# Nanobody substitutions against a ribonuclease P protein

Target, the ribonuclease P protein component from Candidatus Levybacteria: MLKKKYRLVGHSLGAKRKVEDALFILRISNNKQKDSRFGFIVSKSIDKRAVVRNRVKRVFRSLIEERIAGIKPGKDFSFIIKRKAIEADRNELSRSLISVLRKEEVLNEKTNS

Starting nanobody: QVQLQESGGGTVQPGGSLKLSCSAAPENPISDYVMGWFRQAPGQEREFVAGISRSGSSAYYADSVKGRFTISRDNAMNAVYLQMNSVKAEDTAVYYCAAVELRKGSDSLTRRIYWGQGTQVTVSS

The two are predicted to dock like this:
């Protein structure tokens, strides 16, 4: 029987959220898996050069990897990367990413009550 | 499949210190995993405490423990540790070691967490 927990989710039965940031759009949904999954999308309309698109995807993946243990399970995250992210340095991307994840309460940290 | 075993739990007074250890058998090297510590108090969800990169070069902490707890790893000993200093009553929980398996694609990341059995830490006066 095919294990579903390792597939990148195209469809989800859970609630979906869309969060707009200056550097990316983040779509978050619940999944029925135990583990969270992540997708990173850069349209050719943002930059025609595949090497540029792949570089920015790699930066986003690296930033997520640094925090991966602290992200809540059972979520599907889709990052739609904007042109401004290509121009941003790693620290700017990191600050925006962490701020959005914290605001959306998808980090495994103690909250009040 | 990596099997993790925690140790070092027990009773400690507020303000005290405790060091937790987590290890795996040598045939299951943890050097390929991002490692973490989580905790769960009765009636609460399991919460993240600390994480550490594969090499040990970077660590990340929950705000509630930052400055008091230190995560470290020794890949040669196949172990990860949590040094707990200045403990508080709210640190009372079962502490779980976690190994994070990462599967990377060109535009995706998938994770799986392997959990230990847990070790009880009780902070009482």
């Amino acid at each position: 029987m095919l294990k579903k927990k390792y597939r990148l989710v195209g469809h989800s039965l859970g609630a979906k959220r869309k969060v707009e940031d200056a550097l990316f759009i983040l779509r978050i949904s619940n999944n029925k898996q135990k583990d969270s999954r992540f997708g990173f999308i850069v349209s050719k309309s943002i930059d025609k050069r595949a090497v540029v698109r792949n570089r920015v995807k790699r930066v986003f993946r690296s930033l997520i990897e640094e925090r991966i243990a602290g992200i809540k399970p059972g979520k599907d995250f889709s990052f739609i990367i904007k042109r401004k992210a290509i121009e941003a340095d790693r620290n700017e991307l990191s600050r925006s990413l962490i701020s959005v994840l914290r605001k959306e309460e998808v980090l495994n940290e103690k909250t009040n009550s | 499949q990596v099997q993790l075993q925690e140790s070092g739990g027990g009773t400690v007074q507020p303000g005290g210190s405790l060091k937790l250890s987590c290890s795996a058998a040598p045939e299951n090297p943890i050097s390929d995993y991002v490692m973490g510590w989580f905790r769960q108090a009765p009636g609460q969800e399991r919460e993240f405490v600390a994480g550490i990169s594969r090499s040990g070069s970077s660590a990340y902490y929950a705000d509630s423990v930052k400055g008091r707890f230190t995560i470290s790893r020794d890949n040669a000993m196949n172990a990860v540790y949590l040094q707990m200093n200045s403990v508080k009553a709210e640190d009372t929980a079962v502490y779980y070691c976690a190994a994070v398996e990462l599967r990377k694609g060109s535009d995706s990341l998938t994770r799986r967490i392997y959990w230990g059995q847990g070790t009880q830490v009780t902070v009482s006066s």

The site spans a target helix carrying Arg61, Ile64, Glu65, Glu66, Arg67 and Ile68, a strand running from Arg37 to Phe40, and nearby loops. The nanobody's CDR3 reaches both strand and helix, CDR1 and CDR2 meet the helix, and framework residues extend to the target's Asn108 to Lys110. Numbering is sequential along each chain and follows no antibody scheme.

All structures and effects here are computed predictions, untested by experiment. Each mutant is compared with the parent sequence, meaning the best design up to that point.

## Tyr60 to Trp

The binder's Tyr60, in CDR2, rests against the target's Arg67. With Trp here, the mutant is expected to be a weaker binder, and the parent is kept. No reliable complex emerges, so the cause is uncertain; the larger indole may not fit where the phenol does.

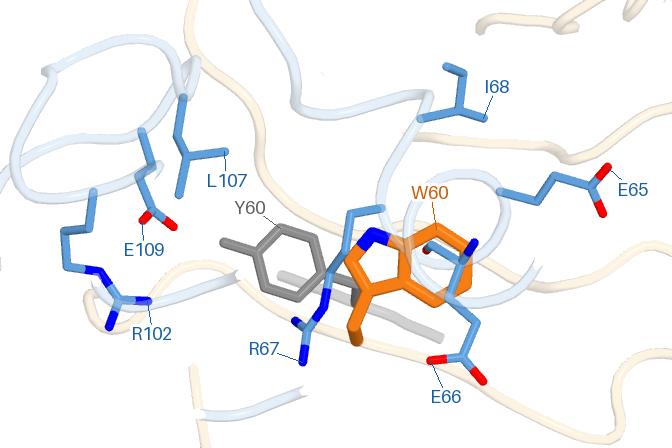
Tyr60 to Trp near the target's Glu66, Arg67 and Ile68, with the old side chain gray, the new one orange and target residues blue. The close-ups each come from a single predicted structure, whose polar contacts are dashed; the description keeps to bonds found in a majority of the models.

## Arg111 to Gln

In CDR3, Arg111 lies against the target's Asp35 and Ile68 and hydrogen-bonds to the backbone of Ile68 and Ile71. Gln is predicted to diminish binding and is dropped. Its placement is unresolved, but a shorter polar side chain plausibly covers less of this surface.

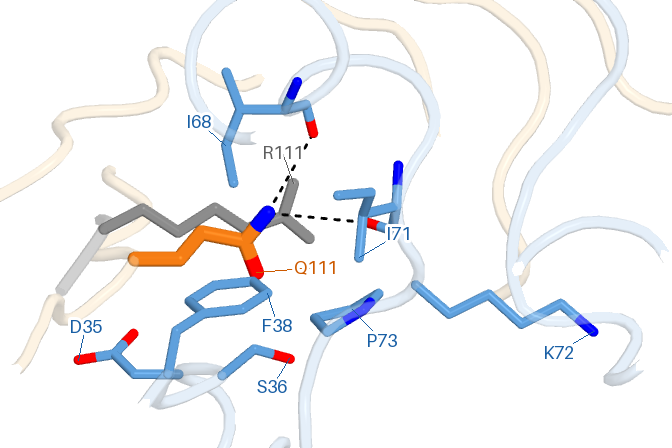
Arg111 to Gln, with target residues including Asp35, Ile68 and Ile71.

## Gly105 to Phe

Gly105 of CDR3 makes a backbone hydrogen bond to the target's Arg61. The substitution to Phe is predicted to be neutral, so Gly stays. The bond survives and the ring reaches the target's Leu2 and Tyr6, while binder Arg103 picks up Tyr6 and binder Thr110 picks up Arg37. These added contacts bring no evident benefit.

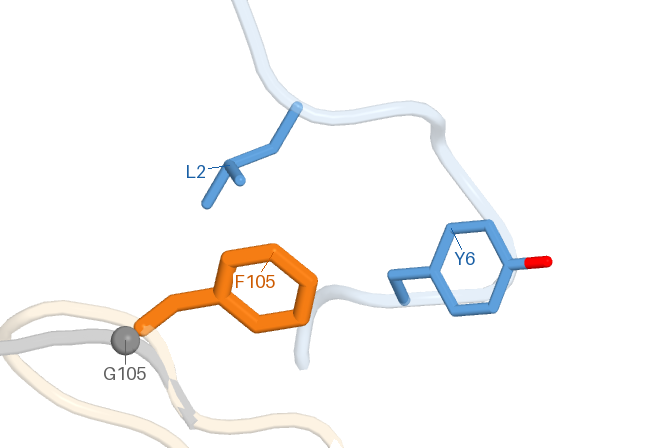
Gly105 to Phe beside the target's Leu2 and Tyr6.

## Ile113 to Lys

Ile113, late in CDR3, only grazes the target's Asp35. Lys is predicted to be deleterious and is not adopted. Although it could in principle pair with the aspartate, the complex cannot be modelled with confidence. So faint a contact does not explain the loss; Ile may help support the loop itself.

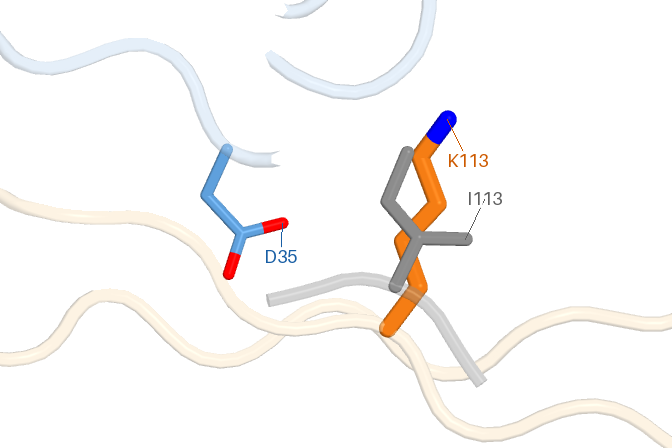
Ile113 to Lys next to the target's Asp35.

## Gly105 to Ala

This substitution adds a methyl group to the CDR3 glycine whose backbone bonds to the target's Arg61. It is predicted to boost binding, and Ala105 enters the parent sequence. The bond remains, and binder Thr110 meets the target's Arg37, as it also does with Phe105. Since the methyl touches no target residue, Ala may work by restricting loop flexibility, a gain that Phe's bulk could offset.

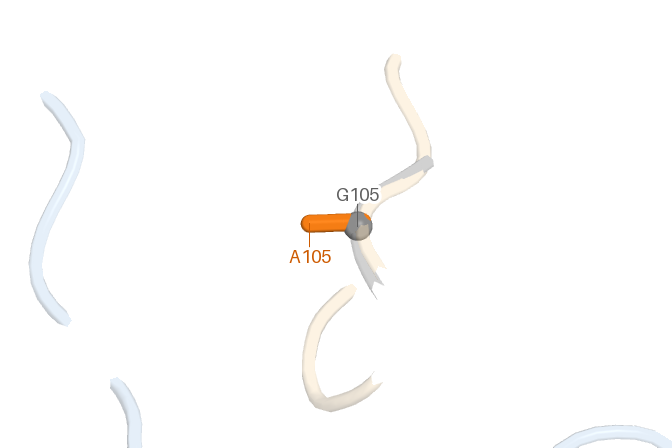
Gly105 to Ala, with no target residue close enough to be drawn.

## Leu102 to Arg

The binder's Leu102, in CDR3, sits against Glu65 and Ile68 on the target helix. The Arg mutant is expected to be a far weaker binder and is discarded. It yields no dependable binding mode. A long, charged side chain probably suits this partly hydrophobic spot poorly, despite the neighboring glutamate.

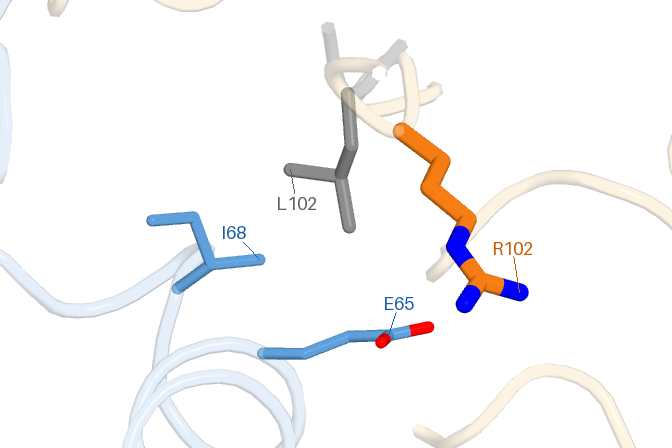
Leu102 to Arg, laid onto the earlier design's pose, with the target's Glu65 and Ile68.

## Leu102 to Val

The same leucine, touching the target's Glu65 and Ile68, is now shortened to Val. The change is predicted to be beneficial and is carried forward. Val keeps both contacts, although binder Val100 loses touch with Ile68. The contacts do not account for the gain, but a compact hydrophobic residue may seat more easily against the helix.

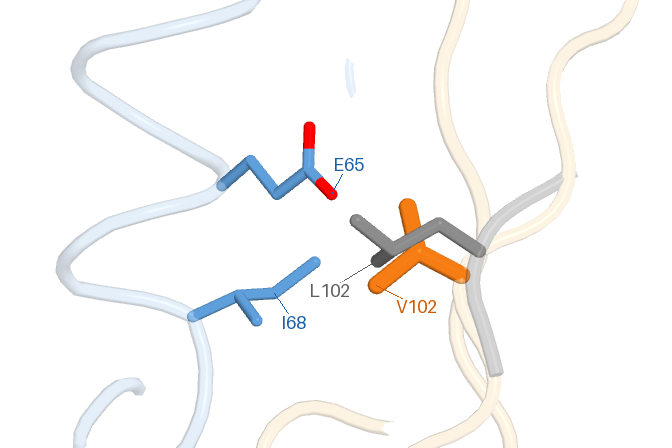
Leu102 to Val against the target's Glu65 and Ile68.

## Arg111 to Tyr

In the current parent, CDR3's Arg111 forms a salt bridge with the target's Asp35, touches Ile68 and bonds to the backbone of Ile68 and Ile71. Replacing it with Tyr is predicted to boost binding, and this mutant becomes the parent sequence.

Tyr gives up those polar bonds but lies against Asp35, Ser36, Phe38 and Ile68 and hydrogen-bonds to the Ser36 backbone. Elsewhere, binder Val34 gains contact with the target's Glu65, and Val100 replaces Val102 against Ile68. Framework hydrogen bonds from Gln44 to the target's Lys110 and from Phe48 to its Asn108 are lost. Together with the Gln result, this suggests that broad coverage matters more here than charge.

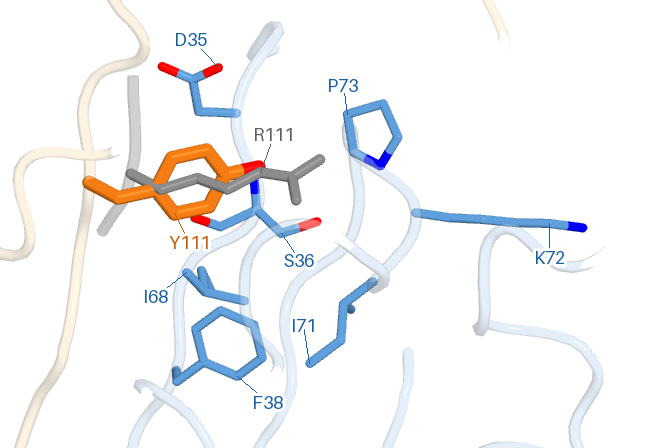
Arg111 to Tyr among target residues including Asp35, Ser36, Phe38 and Ile68.

## Tyr60 to Leu

Tyr60 of CDR2 now contacts both Glu66 and Arg67 of the target. Leu is predicted to diminish binding sharply, so Tyr is retained. As with Trp, no trustworthy complex is obtained. The position may need Tyr's particular combination of a flat, moderately sized ring and a hydroxyl.

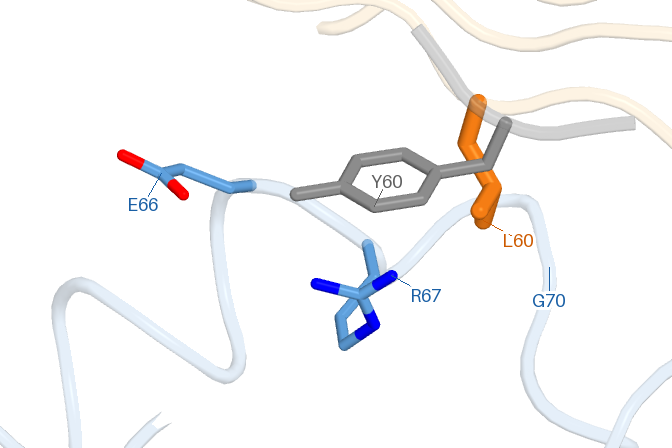
Tyr60 to Leu near the target's Glu66, Arg67 and Gly70.

## Leu109 to Arg

Leu109 of CDR3 pairs its backbone with the target's Phe38 and nestles among Phe38, Phe40, Arg61, Ile64 and Glu65. Arg is predicted to be strongly deleterious and is rejected. The binder has no well-defined placement, plausibly because a charge is costly to bury in this largely hydrophobic pocket.

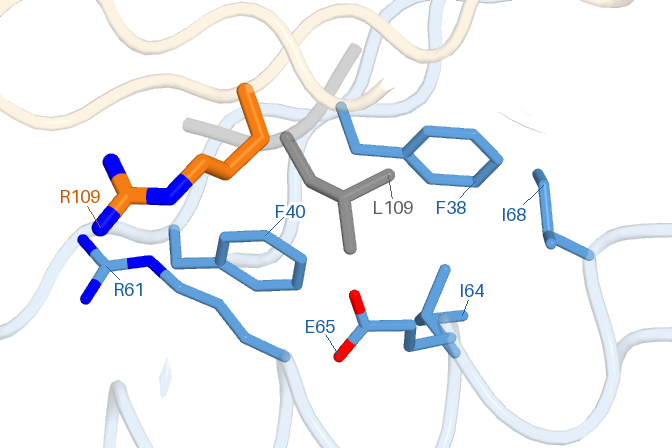
Leu109 to Arg among target residues including Phe38, Phe40 and Ile64.

## Ser58 to Val

Ser58, in CDR2, just brushes the target's Glu66. With Val, the mutant is expected to be a stronger binder, and it takes over as the parent. Val lightly touches Glu66 and Arg67, and framework Asp63 gains a salt bridge with the target's Arg102. The local contacts are too slight to explain much, so a small shift in the binder's seating may be responsible.

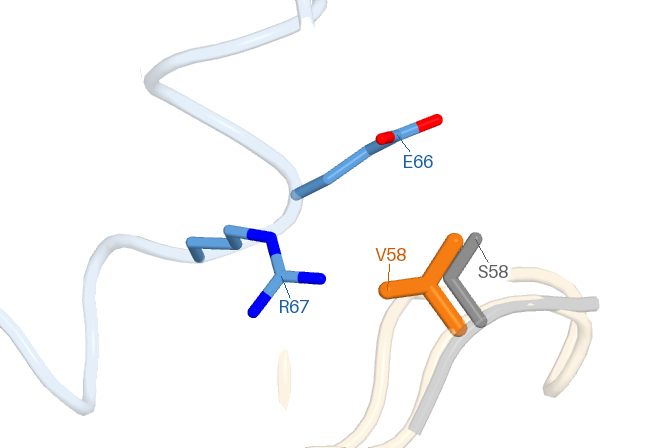
Ser58 to Val beside the target's Glu66 and Arg67.

## Val34 to Ser

Val34 of CDR1 leans on the target's Glu65 and Ile68. Ser is predicted to leave binding about the same, and Val stays. Ser hydrogen-bonds to the Glu65 backbone, while binder Tyr60 switches its hydrogen bond from the backbone of Glu66 to that of Arg67. The new polar bond may roughly offset the lost packing.

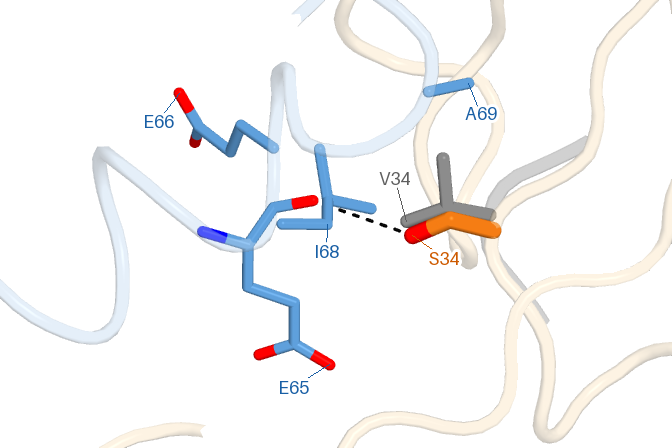
Val34 to Ser with the target's Glu65, Glu66, Ile68 and Ala69.

## Val34 to Trp

The same CDR1 valine, against the target's Glu65 and Ile68, is changed to Trp. A much weaker binder is expected, and the parent is unchanged. No credible complex forms in the model. Given that Val and Ser both fit, the likely problem is too little room beside the helix.

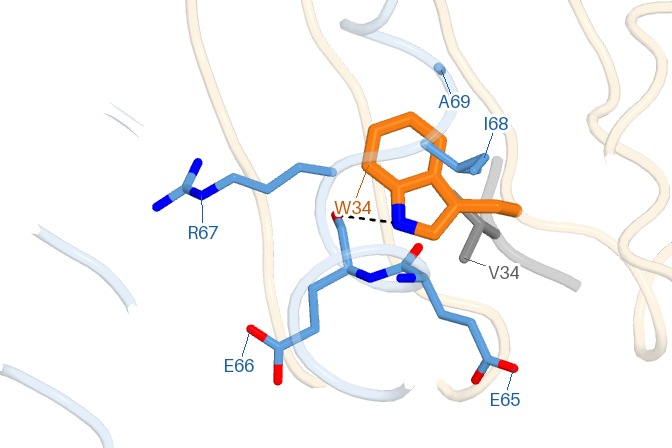
Val34 to Trp alongside target residues Glu65 through Ala69.

## Leu109 to Phe

Here Phe replaces the CDR3 leucine that sits in the target pocket lined by Phe38, Phe40 and Ile64. The substitution is predicted to diminish binding greatly and is set aside. Phe keeps the backbone bond and all of Leu's neighbors, but binder Val34 loses the target's Glu65, binder Tyr111 loses Asp35, and binder Lys66 moves away from the like-charged target Arg102. These changes hardly explain so large a drop, though the rigid ring may fit the pocket poorly and displace the binder.

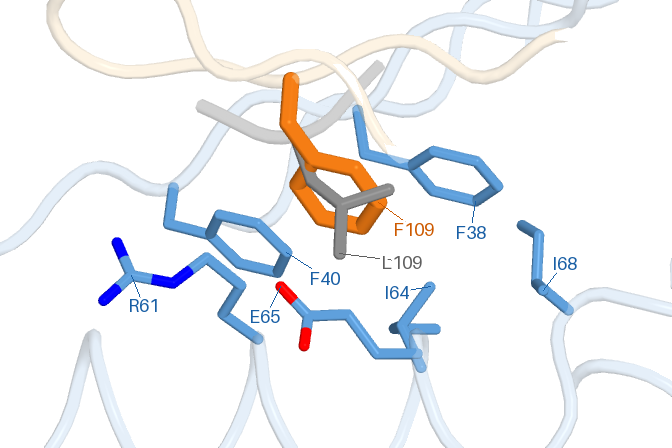
Leu109 to Phe with target residues including Phe38, Phe40, Arg61 and Ile64.

## Leu109 to Ser

Leu109, with its backbone bond to the target's Phe38 and its side chain between strand and helix, is next changed to Ser. This is predicted to be highly deleterious, so Leu remains. The binding mode becomes uncertain. A small polar residue would leave the pocket underfilled, and the Arg, Phe and Ser results together suggest that both shape and hydrophobicity matter.

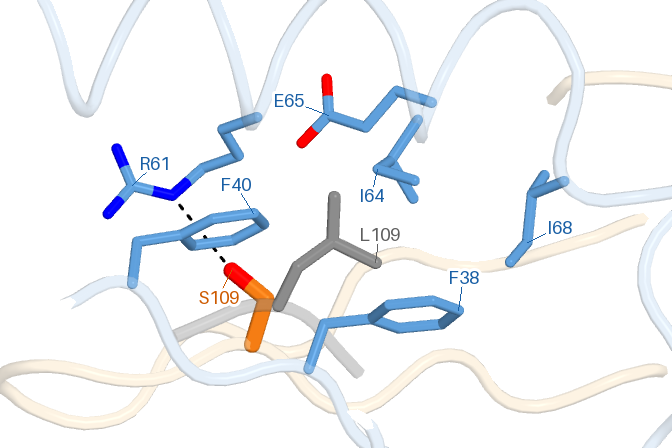
Leu109 to Ser with target residues including Phe38, Phe40 and Ile64.

## Asp107 to Glu

Asp107 of CDR3 makes a backbone-to-backbone hydrogen bond with the target's Phe40. Glu is predicted to be neutral and is not carried forward. It preserves that bond and reaches the target's Lys57 to form a salt bridge. Such a pair may gain little over leaving both charges in water.

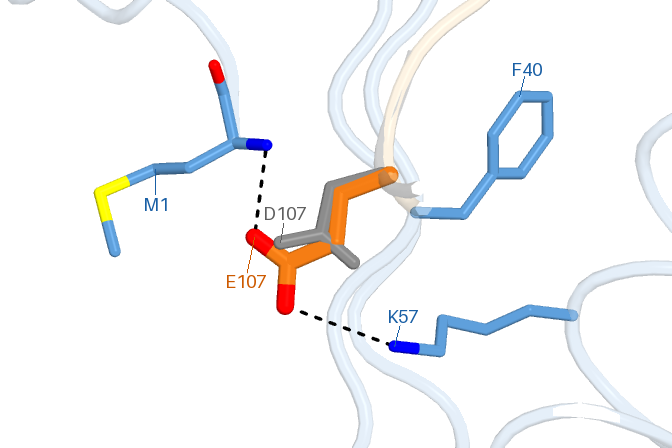
Asp107 to Glu near the target's Met1, Phe40 and Lys57.

## The resulting design

The best design combines Ser58 to Val, Leu102 to Val, Gly105 to Ala and Arg111 to Tyr. It is expected to be a far stronger binder than the starting nanobody, and its interface is modelled with confidence.

Its sequence: QVQLQESGGGTVQPGGSLKLSCSAAPENPISDYVMGWFRQAPGQEREFVAGISRSGSVAYYADSVKGRFTISRDNAMNAVYLQMNSVKAEDTAVYYCAAVEVRKASDSLTYRIYWGQGTQVTVSS

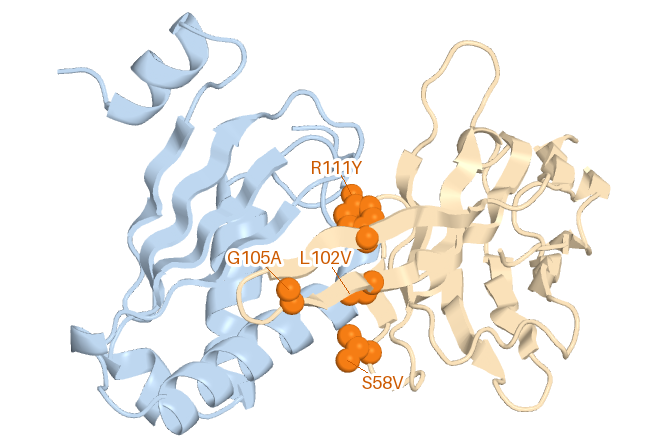
The whole final complex, with the target pale blue, the binder pale orange and side chains that differ from the start as orange spheres.

## What this target wants from a binder

The predictions favor a CDR3 that pairs with the target strand, through backbone bonds from binder positions 107 and 109 to Phe40 and Phe38. Position 109 does best with Leu filling the pocket between strand and helix. Position 111 favors Tyr, spanning the target's Asp35, Ser36, Phe38 and Ile68.

Along the helix, the models prefer Tyr at binder position 60, compact Val at 102 and a small residue, Val or Ser, at 34. Binder Arg54 and Lys104 form salt bridges with the target's Glu65, though neither is varied here. Ala105 and Val58 are favored despite little direct side-chain contact, and Ile113 is worth keeping.

The predictions argue against Trp at 34, Trp or Leu at 60, Arg at 102, Gln at 111, Lys at 113, and Arg, Phe or Ser at 109. Extra peripheral contacts from Phe105 or Glu107 bring no predicted gain, and a nearby opposite charge is not enough reason to add a charged side chain.